The target is a GIY-YIG nuclease family protein from Gammaproteobacteria, possibly a single domain of it. Its site is largely helical, with aromatic Tyr38, Tyr41 and Tyr55, aliphatic Ile37, Leu120, Ile128 and Leu131, and polar Glu123, Gln124 and Ser127.

Target sequence: MEKKNRPCGGGFDISNDIGNCPAIITKRTPKKHNFGIYYIYTGINGATENDILKYCRLSSGRNYFSELERKLNITLERIDEPNPDGIGSHYRYRIRSQKDAQKIINLINARAAHGNYQGLSQEQINSILSLYPTE

Starting 88-residue minibinder: SEEEEESEAKKEFQRARRKFAMLFKKGMASAGSKEKIDKVKEEISKEVEKYIEEFGDNERYKKMLENLMEIAFNLLNNIAEEEEEEEQ

This is the structural model for those sequences.
């Protein structure tokens, strides 16, 4: 099939379509991907469940932190922080090192490859890893 | 000295990176508003220009900031598209 003659875009039939259909290129990334990118961008500062709700619009942010620990066999650091109103506390979850950050990045890129959307380039990975201490 | 110049460039890189983190959060909180996201992207771009103007000879940190900007822009563009129905 040379180029899906109707194809990219229905009645769209420009002979240069191959694998570069605009609809595929503009495919939105999953919320779990957006969470992963947000989280590694925090560096050693980490994130709370409220951050994940506010910035990634994902409820039950704790489940996503636990999924990372289970799938990657890593332990995120948990820092007990007082709530803003002074009543009770919550956890801040931190990535401890470049080694753990690399494992998370590998998962992000594995998911991107499986889902056929854009992941992180090696130069982008190197820049993210620079935000973390070595172990 | 070379150590002092590298240390100063690194300190300003860390300052710029912290500013990026704040701006990135602002953009992430603005899902569905292309106008607010574009403004955040402009603010991030200005921070990169500011760093390059003063420390552009340090290709290592310059490149790192540019890569961090690209990562943020890619994600911010994605959430603007997911909310495009409201802010198209």
């Amino acid at each position: 099939m040379e180029k899906k003659n109707r194809p990219c875009g229905g009645g769209f039939d420009i002979s240069n379509d191959i694998g570069n259909c605009p609809a595929i290129i503009t495919k939105r990334t999953p919320k779990k991907h957006n969470f992963g990118i947000y989280y590694i961008y925090t560096g050693i500062n980490g994130a709370t469940e409220n951050d994940i709700l506010k910035y990634c619009r994902l409820s039950s942010g704790r489940n996503y932190f636990s999924e990372l620990e289970r799938k990657l066999n890593i332990t995120l650091e948990r820092i007990d922080e007082p709530n803003p109103d002074g009543i009770g506390s919550h956890y801040r979850y931190r990535i401890r090192s470049q080694k753990d950050a690399q494992k998370i990045i590998n998962l992000i890129n594995a998911r991107a490859a499986h889902g056929n959307y854009q992941g992180l380039s090696q130069e982008q990975i190197n820049s993210i890893l620079s935000l973390y201490p070595t172990e | 000295s070379e150590e002092e110049e590298e240390s100063e460039a690194k300190k300003e890189f860390q300052r710029a990176r912290r500013k990026f983190a704040m701006l990135f959060k602002k953009g992430m909180a603005s899902a569905g508003s292309k106008e607010k996201i574009d403004k955040v992207k402009e603010e991030i771009s200005k921070e990169v220009e500011k760093y390059i103007e003063e420390f552009g000879d340090n290709e290592r940190y310059k490149k790192m900031l540019e890569n961090l900007m690209e990562i943020a822009f890619n994600l911010l563009n994605n959430i603007a598209e997911e909310e495009e129905e409201e802010e198209q």

Every structure and binding outcome here is computed, with nothing measured experimentally. Each variant is built on and compared with the reference, the best design so far. Mutations are in the binder, and the residues they contact are the target's.

What follows from changing arginine 17 to tyrosine, phenylalanine 24 to histidine, lysine 25 to tyrosine and leucine 68 to lysine? The originals touch Leu131, Ser127 and the target's tyrosines.

Result: Predicted affinity falls sharply, and no reliable pose emerges. Burying a charge at position 68 may contribute.

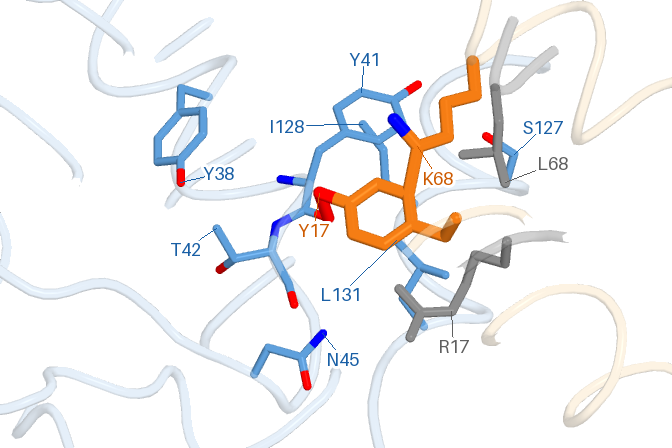
Arginine 17 to tyrosine and leucine 68 to lysine near Tyr41 and Leu131, with old side chains gray, new ones orange and target residues blue. Throughout, dashed lines are the polar contacts of just the one model drawn; the text follows the consensus of the predictions, so the two can differ.

How about lysine 63 to histidine, asparagine 67 to glutamine, glutamate 81 to lysine and glutamate 84 to glutamine? The first two engage Glu123, the third Arg28, and the last nothing steadily.

Result: Predicted affinity holds level. The Glu123 salt bridge disappears, perhaps offset by binder Lys81 hydrogen bonding to the Ile25 backbone.

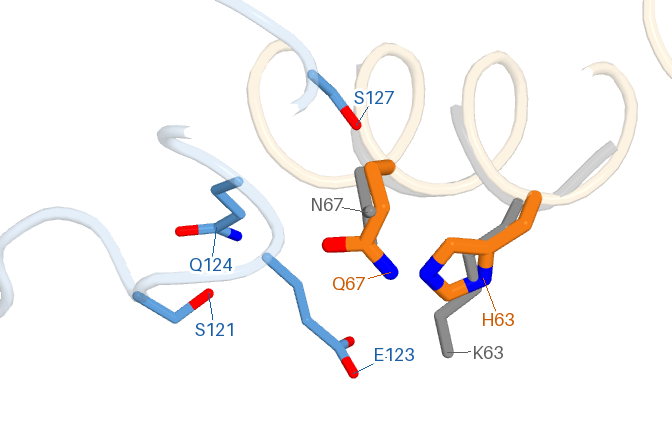
Asparagine 67 to glutamine and lysine 63 to histidine near Glu123.

What comes of methionine 28 to tyrosine, leucine 68 to lysine, glutamate 70 to aspartate and glutamate 82 to methionine? Their existing partners include Tyr55, Tyr41, Gln124 and Arg28, respectively.

Result: This is expected to be a much weaker binder. Its placement is uncertain, and lysine at 68 is again a suspect.

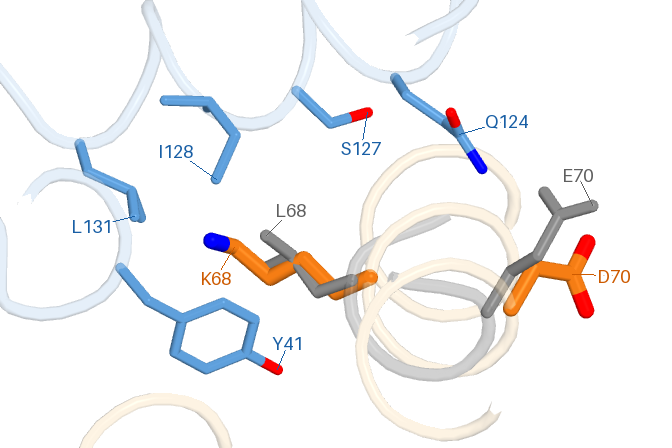
Leucine 68 to lysine and glutamate 70 to aspartate, overlaid on the reference pose near Tyr41 and Gln124.

What about alanine 29 to asparagine, asparagine 67 to aspartate, isoleucine 79 to valine and glutamate 82 to aspartate? The originals meet Tyr55, Glu123, Asn34 (faintly) and Arg28, respectively.

Result: The modelled interaction gets much weaker. Binder Asp67 sits close to Glu123, suggesting charge repulsion.

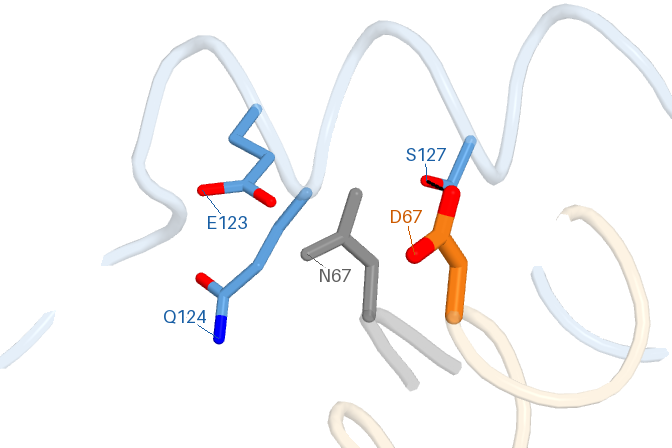
Asparagine 67 to aspartate beside Glu123 and Ser127.

Binder Lys25 rests against Tyr55. What does lysine 25 to tyrosine do alone?

Result: The predicted effect is strongly negative. The ring meets Tyr38 instead, and hydrogen bonds to Glu123 and Gln124 vanish elsewhere, so its bulk may disturb the binder's seating.

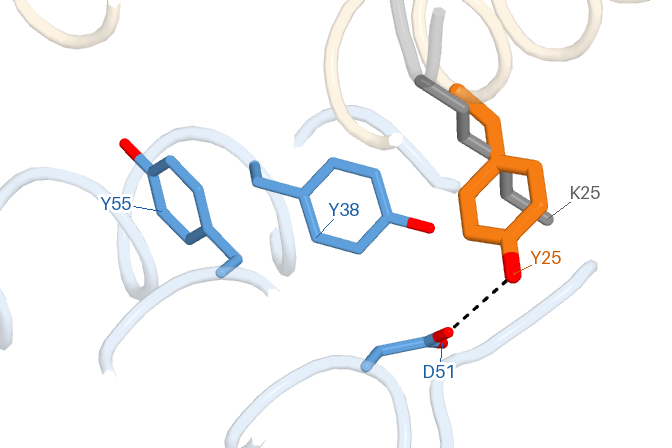
Lysine 25 to tyrosine with Tyr38, Asp51 and Tyr55.

Binder Asn78 hydrogen bonds to Thr29. How does asparagine 78 to leucine fare?

Result: It is far inferior by the score. The binder shifts, with leucine against Ile25 and Asn34, possibly because a nonpolar side chain favors different partners.

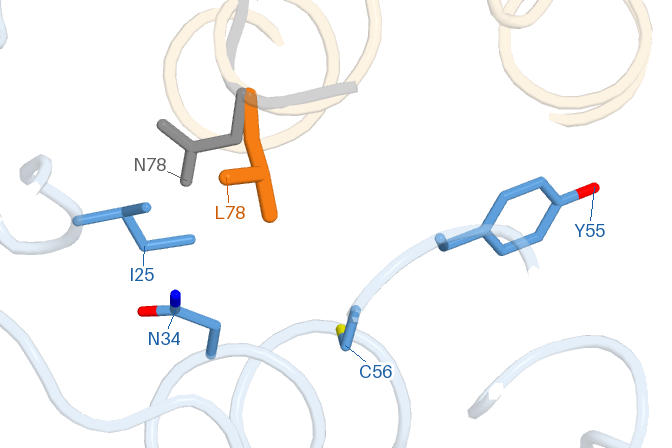
Asparagine 78 to leucine near Ile25 and Asn34, with the old binder overlaid on the new pose.

What happens with lysine 25 to isoleucine, alanine 31 to serine, lysine 63 to glutamate and isoleucine 71 to methionine? The first three contact Tyr55, Arg57 and Glu123, while the last nestles among Tyr41, Leu120, Gln124 and Ile128.

Result: Predicted affinity falls steeply. Without a dependable pose, disrupted packing and repulsion from Glu123 remain guesses.

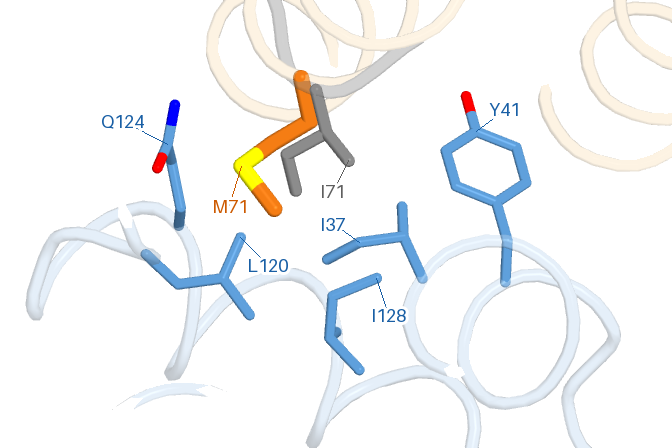
Isoleucine 71 to methionine, overlaid on the reference pose near Tyr41 and Ile128.

How do arginine 17 to tyrosine, isoleucine 71 to asparagine, isoleucine 79 to aspartate and glutamate 82 to aspartate combine? Existing contacts include Leu131, Ile128, Asn34 (faintly) and Arg28, respectively.

Result: A much weaker binder is expected, with no trustworthy pose. Polar asparagine probably suits the hydrophobic surroundings of position 71 poorly.

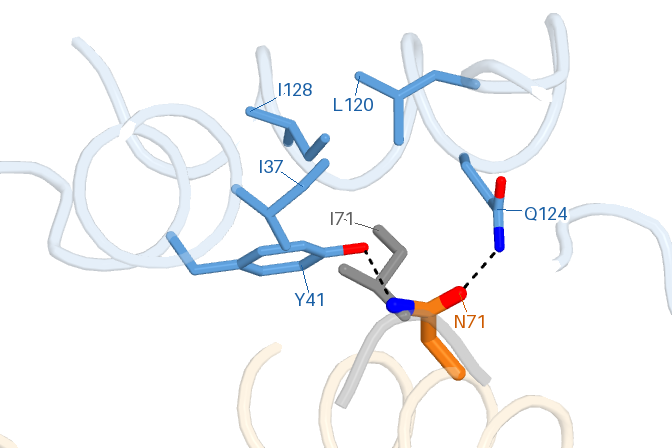
Isoleucine 71 to asparagine among Tyr41, Leu120 and Ile128.

Binder Ala31, in a loop, touches Arg57. What does alanine 31 to valine do?

Result: The predicted effect is neutral, and the starting design remains the reference. Valine keeps the same contact.

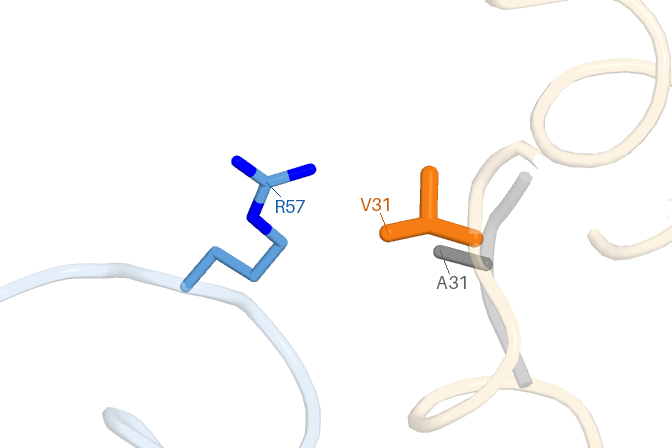
Alanine 31 to valine beside Arg57.

What about arginine 17 to histidine, lysine 25 to arginine, methionine 64 to arginine and isoleucine 79 to valine? The originals touch Leu131, Tyr55, Ser130 and, faintly, Asn34.

Result: Predicted affinity rises, and this becomes the reference. Binder His17 adds a hydrogen bond to the Tyr41 backbone, while the new arginines also reach Tyr38 and Ser127. Any of these may help, but none is isolated.

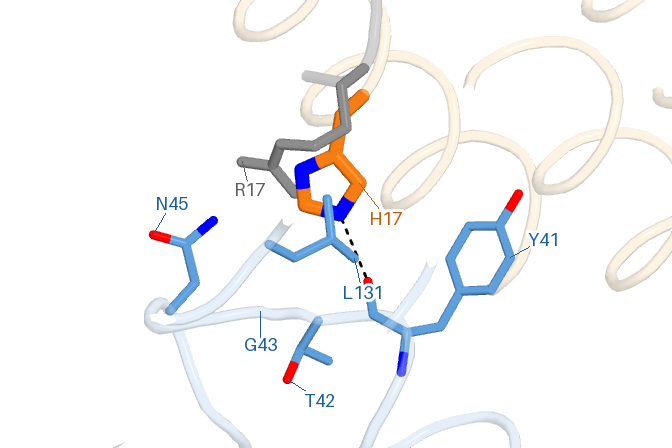
Arginine 17 to histidine near Tyr41 and Leu131.

What follows from arginine 25 to proline, lysine 63 to histidine, methionine 69 to glutamine and glutamate 87 to lysine? The arginine lies against Tyr38 and Tyr55, while the others make little or no contact.

Result: The modelled interaction gets weaker. Proline keeps only Tyr55 and may strain the first helix, although binder His63 hydrogen bonds to Glu123.

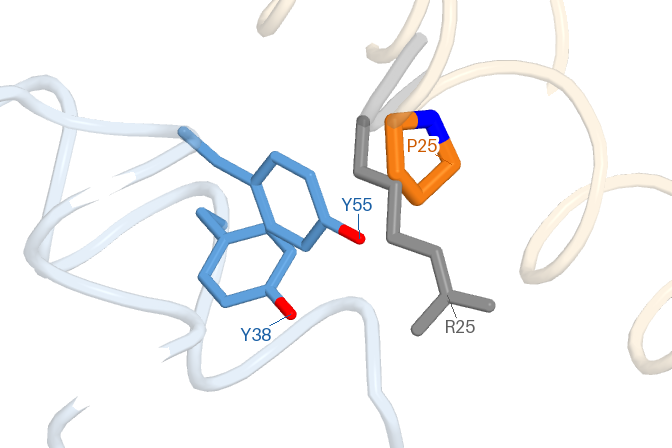
Arginine 25 to proline with Tyr38 and Tyr55.

How do isoleucine 71 to leucine, leucine 75 to lysine, glutamate 82 to glutamine and glutamate 87 to aspartate fare? The isoleucine sits by Tyr41, the leucine touches Asn34 and Ile37, and neither glutamate has a steady partner.

Result: The variant is far inferior by the score. Binder Lys75 hydrogen bonds to Thr29 and Asn34, which may not repay placing a charge against Ile37.

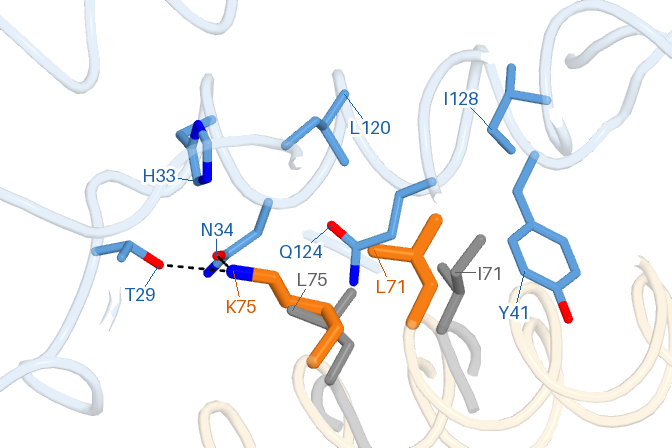
Isoleucine 71 to leucine and leucine 75 to lysine near Tyr41 and Asn34.

What comes of alanine 31 to aspartate, asparagine 67 to threonine, glutamate 82 to tyrosine and glutamate 86 to glutamine? The asparagine hydrogen bonds to Glu123 and Ser127, and binder Glu86 touches Lys31.

Result: Predicted affinity falls a long way. The binder repositions and threonine makes neither hydrogen bond, a plausible contributor.

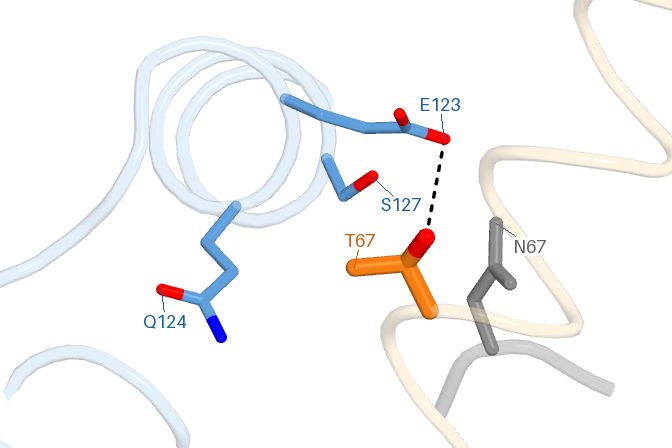
Asparagine 67 to threonine with Glu123, Gln124 and Ser127.

What does leucine 75 to lysine do by itself, at the contact with Asn34 and Ile37?

Result: The predicted effect is strongly negative, and the pose is unresolved. This mutation suffices for a large loss, suggesting that the position needs nonpolar packing.

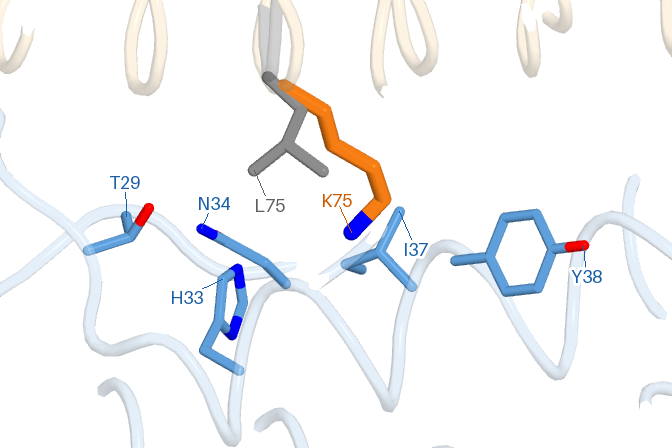
Leucine 75 to lysine, overlaid on the reference pose near Asn34 and Ile37.

Binder Phe20 leans on Tyr41. How does phenylalanine 20 to leucine fare?

Result: It is expected to be a stronger binder and becomes the reference. Leucine only grazes Tyr41, but binder Ala21 now meets that ring, so less bulk may allow a closer fit.

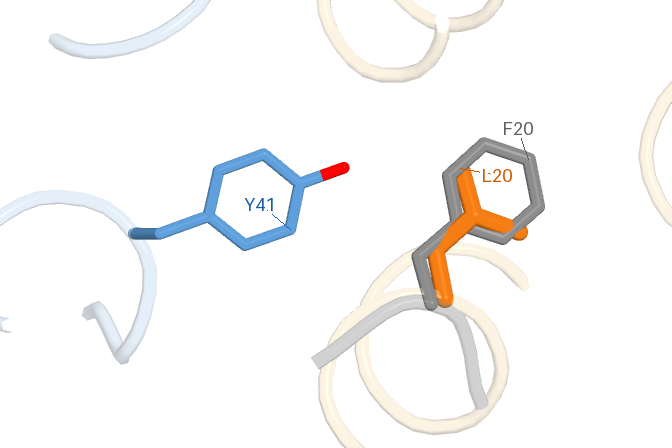
Phenylalanine 20 to leucine beside Tyr41.

What about phenylalanine 24 to tryptophan, methionine 28 to serine, alanine 72 to valine and asparagine 78 to phenylalanine? The first three cover the target's tyrosines, and the last brushes Thr29.

Result: The modelled interaction gets far weaker. The binder moves and its Trp24 trades Tyr41 for Tyr55, perhaps because the larger residues crowd the interface.

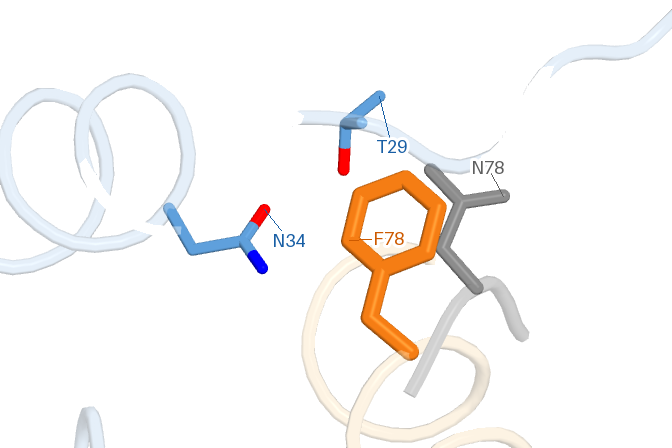
Asparagine 78 to phenylalanine near Thr29 and Asn34.

Binder Arg18 just reaches Asn45. What does arginine 18 to glutamine do?

Result: Predicted affinity is essentially unchanged, and the reference stays. Glutamine hydrogen bonds to Asn45, perhaps merely replacing bonds to water.

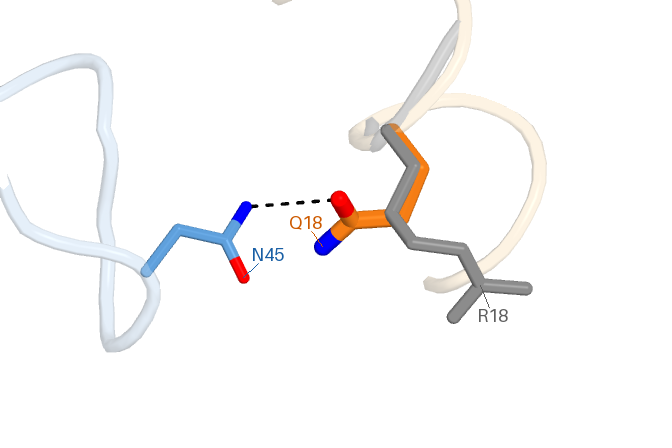
Arginine 18 to glutamine beside Asn45.

How do phenylalanine 13 to leucine, phenylalanine 24 to leucine, arginine 64 to lysine and glutamate 87 to alanine combine? The rings touch Leu131, Tyr38 and Tyr41, the arginine Ser127 and Ser130, and the glutamate nothing steadily.

Result: The variant is comparable by the score and is not kept. Contacts at the mutated positions thin out, but binder Met28 and Leu75 reach Tyr38, possibly compensating.

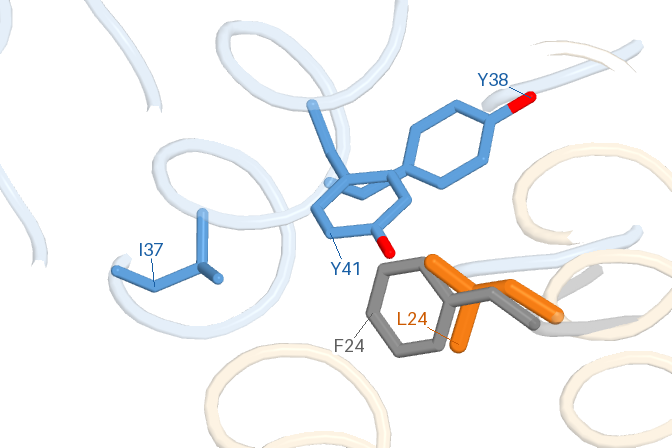
Phenylalanine 24 to leucine with Ile37, Tyr38 and Tyr41.

The best design carries arginine 17 to histidine, phenylalanine 20 to leucine, lysine 25 to arginine, methionine 64 to arginine and isoleucine 79 to valine. Its interface is confidently modelled, and it is expected to be a much stronger binder than the start.

Final sequence: SEEEEESEAKKEFQRAHRKLAMLFRKGMASAGSKEKIDKVKEEISKEVEKYIEEFGDNERYKKRLENLMEIAFNLLNNVAEEEEEEEQ

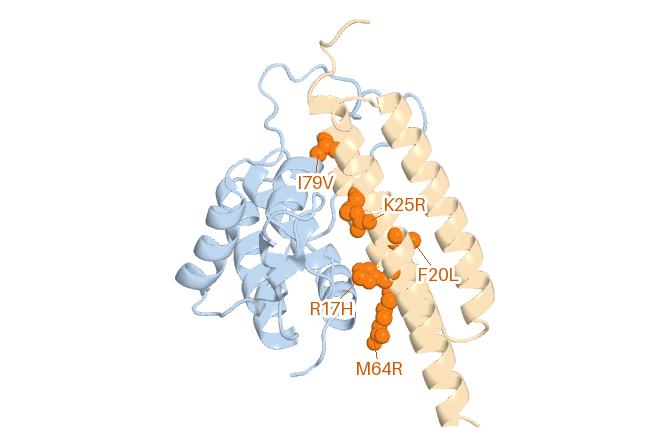
The final complex, with the target pale blue, the binder pale orange and mutated side chains as orange spheres.

The predictions favor a nonpolar core, with binder Phe24, Leu68, Ile71 and Ala72 around target Tyr41, and binder Leu75 against Ile37. Position 20 does better with leucine than with phenylalanine. Beside this core, binder Lys63, Asn67 and Glu70 supply polar partners for Glu123, Ser127 and Gln124. Histidine at 17, arginines at 25 and 64 and valine at 79 are favored as a group.

The clearest things to avoid are lysine at 75, tyrosine at 25 and leucine at 78, each predicted to be costly alone. Combined mutations also cast suspicion on charge at 68, polarity at 71 and acidic residues facing target Glu123.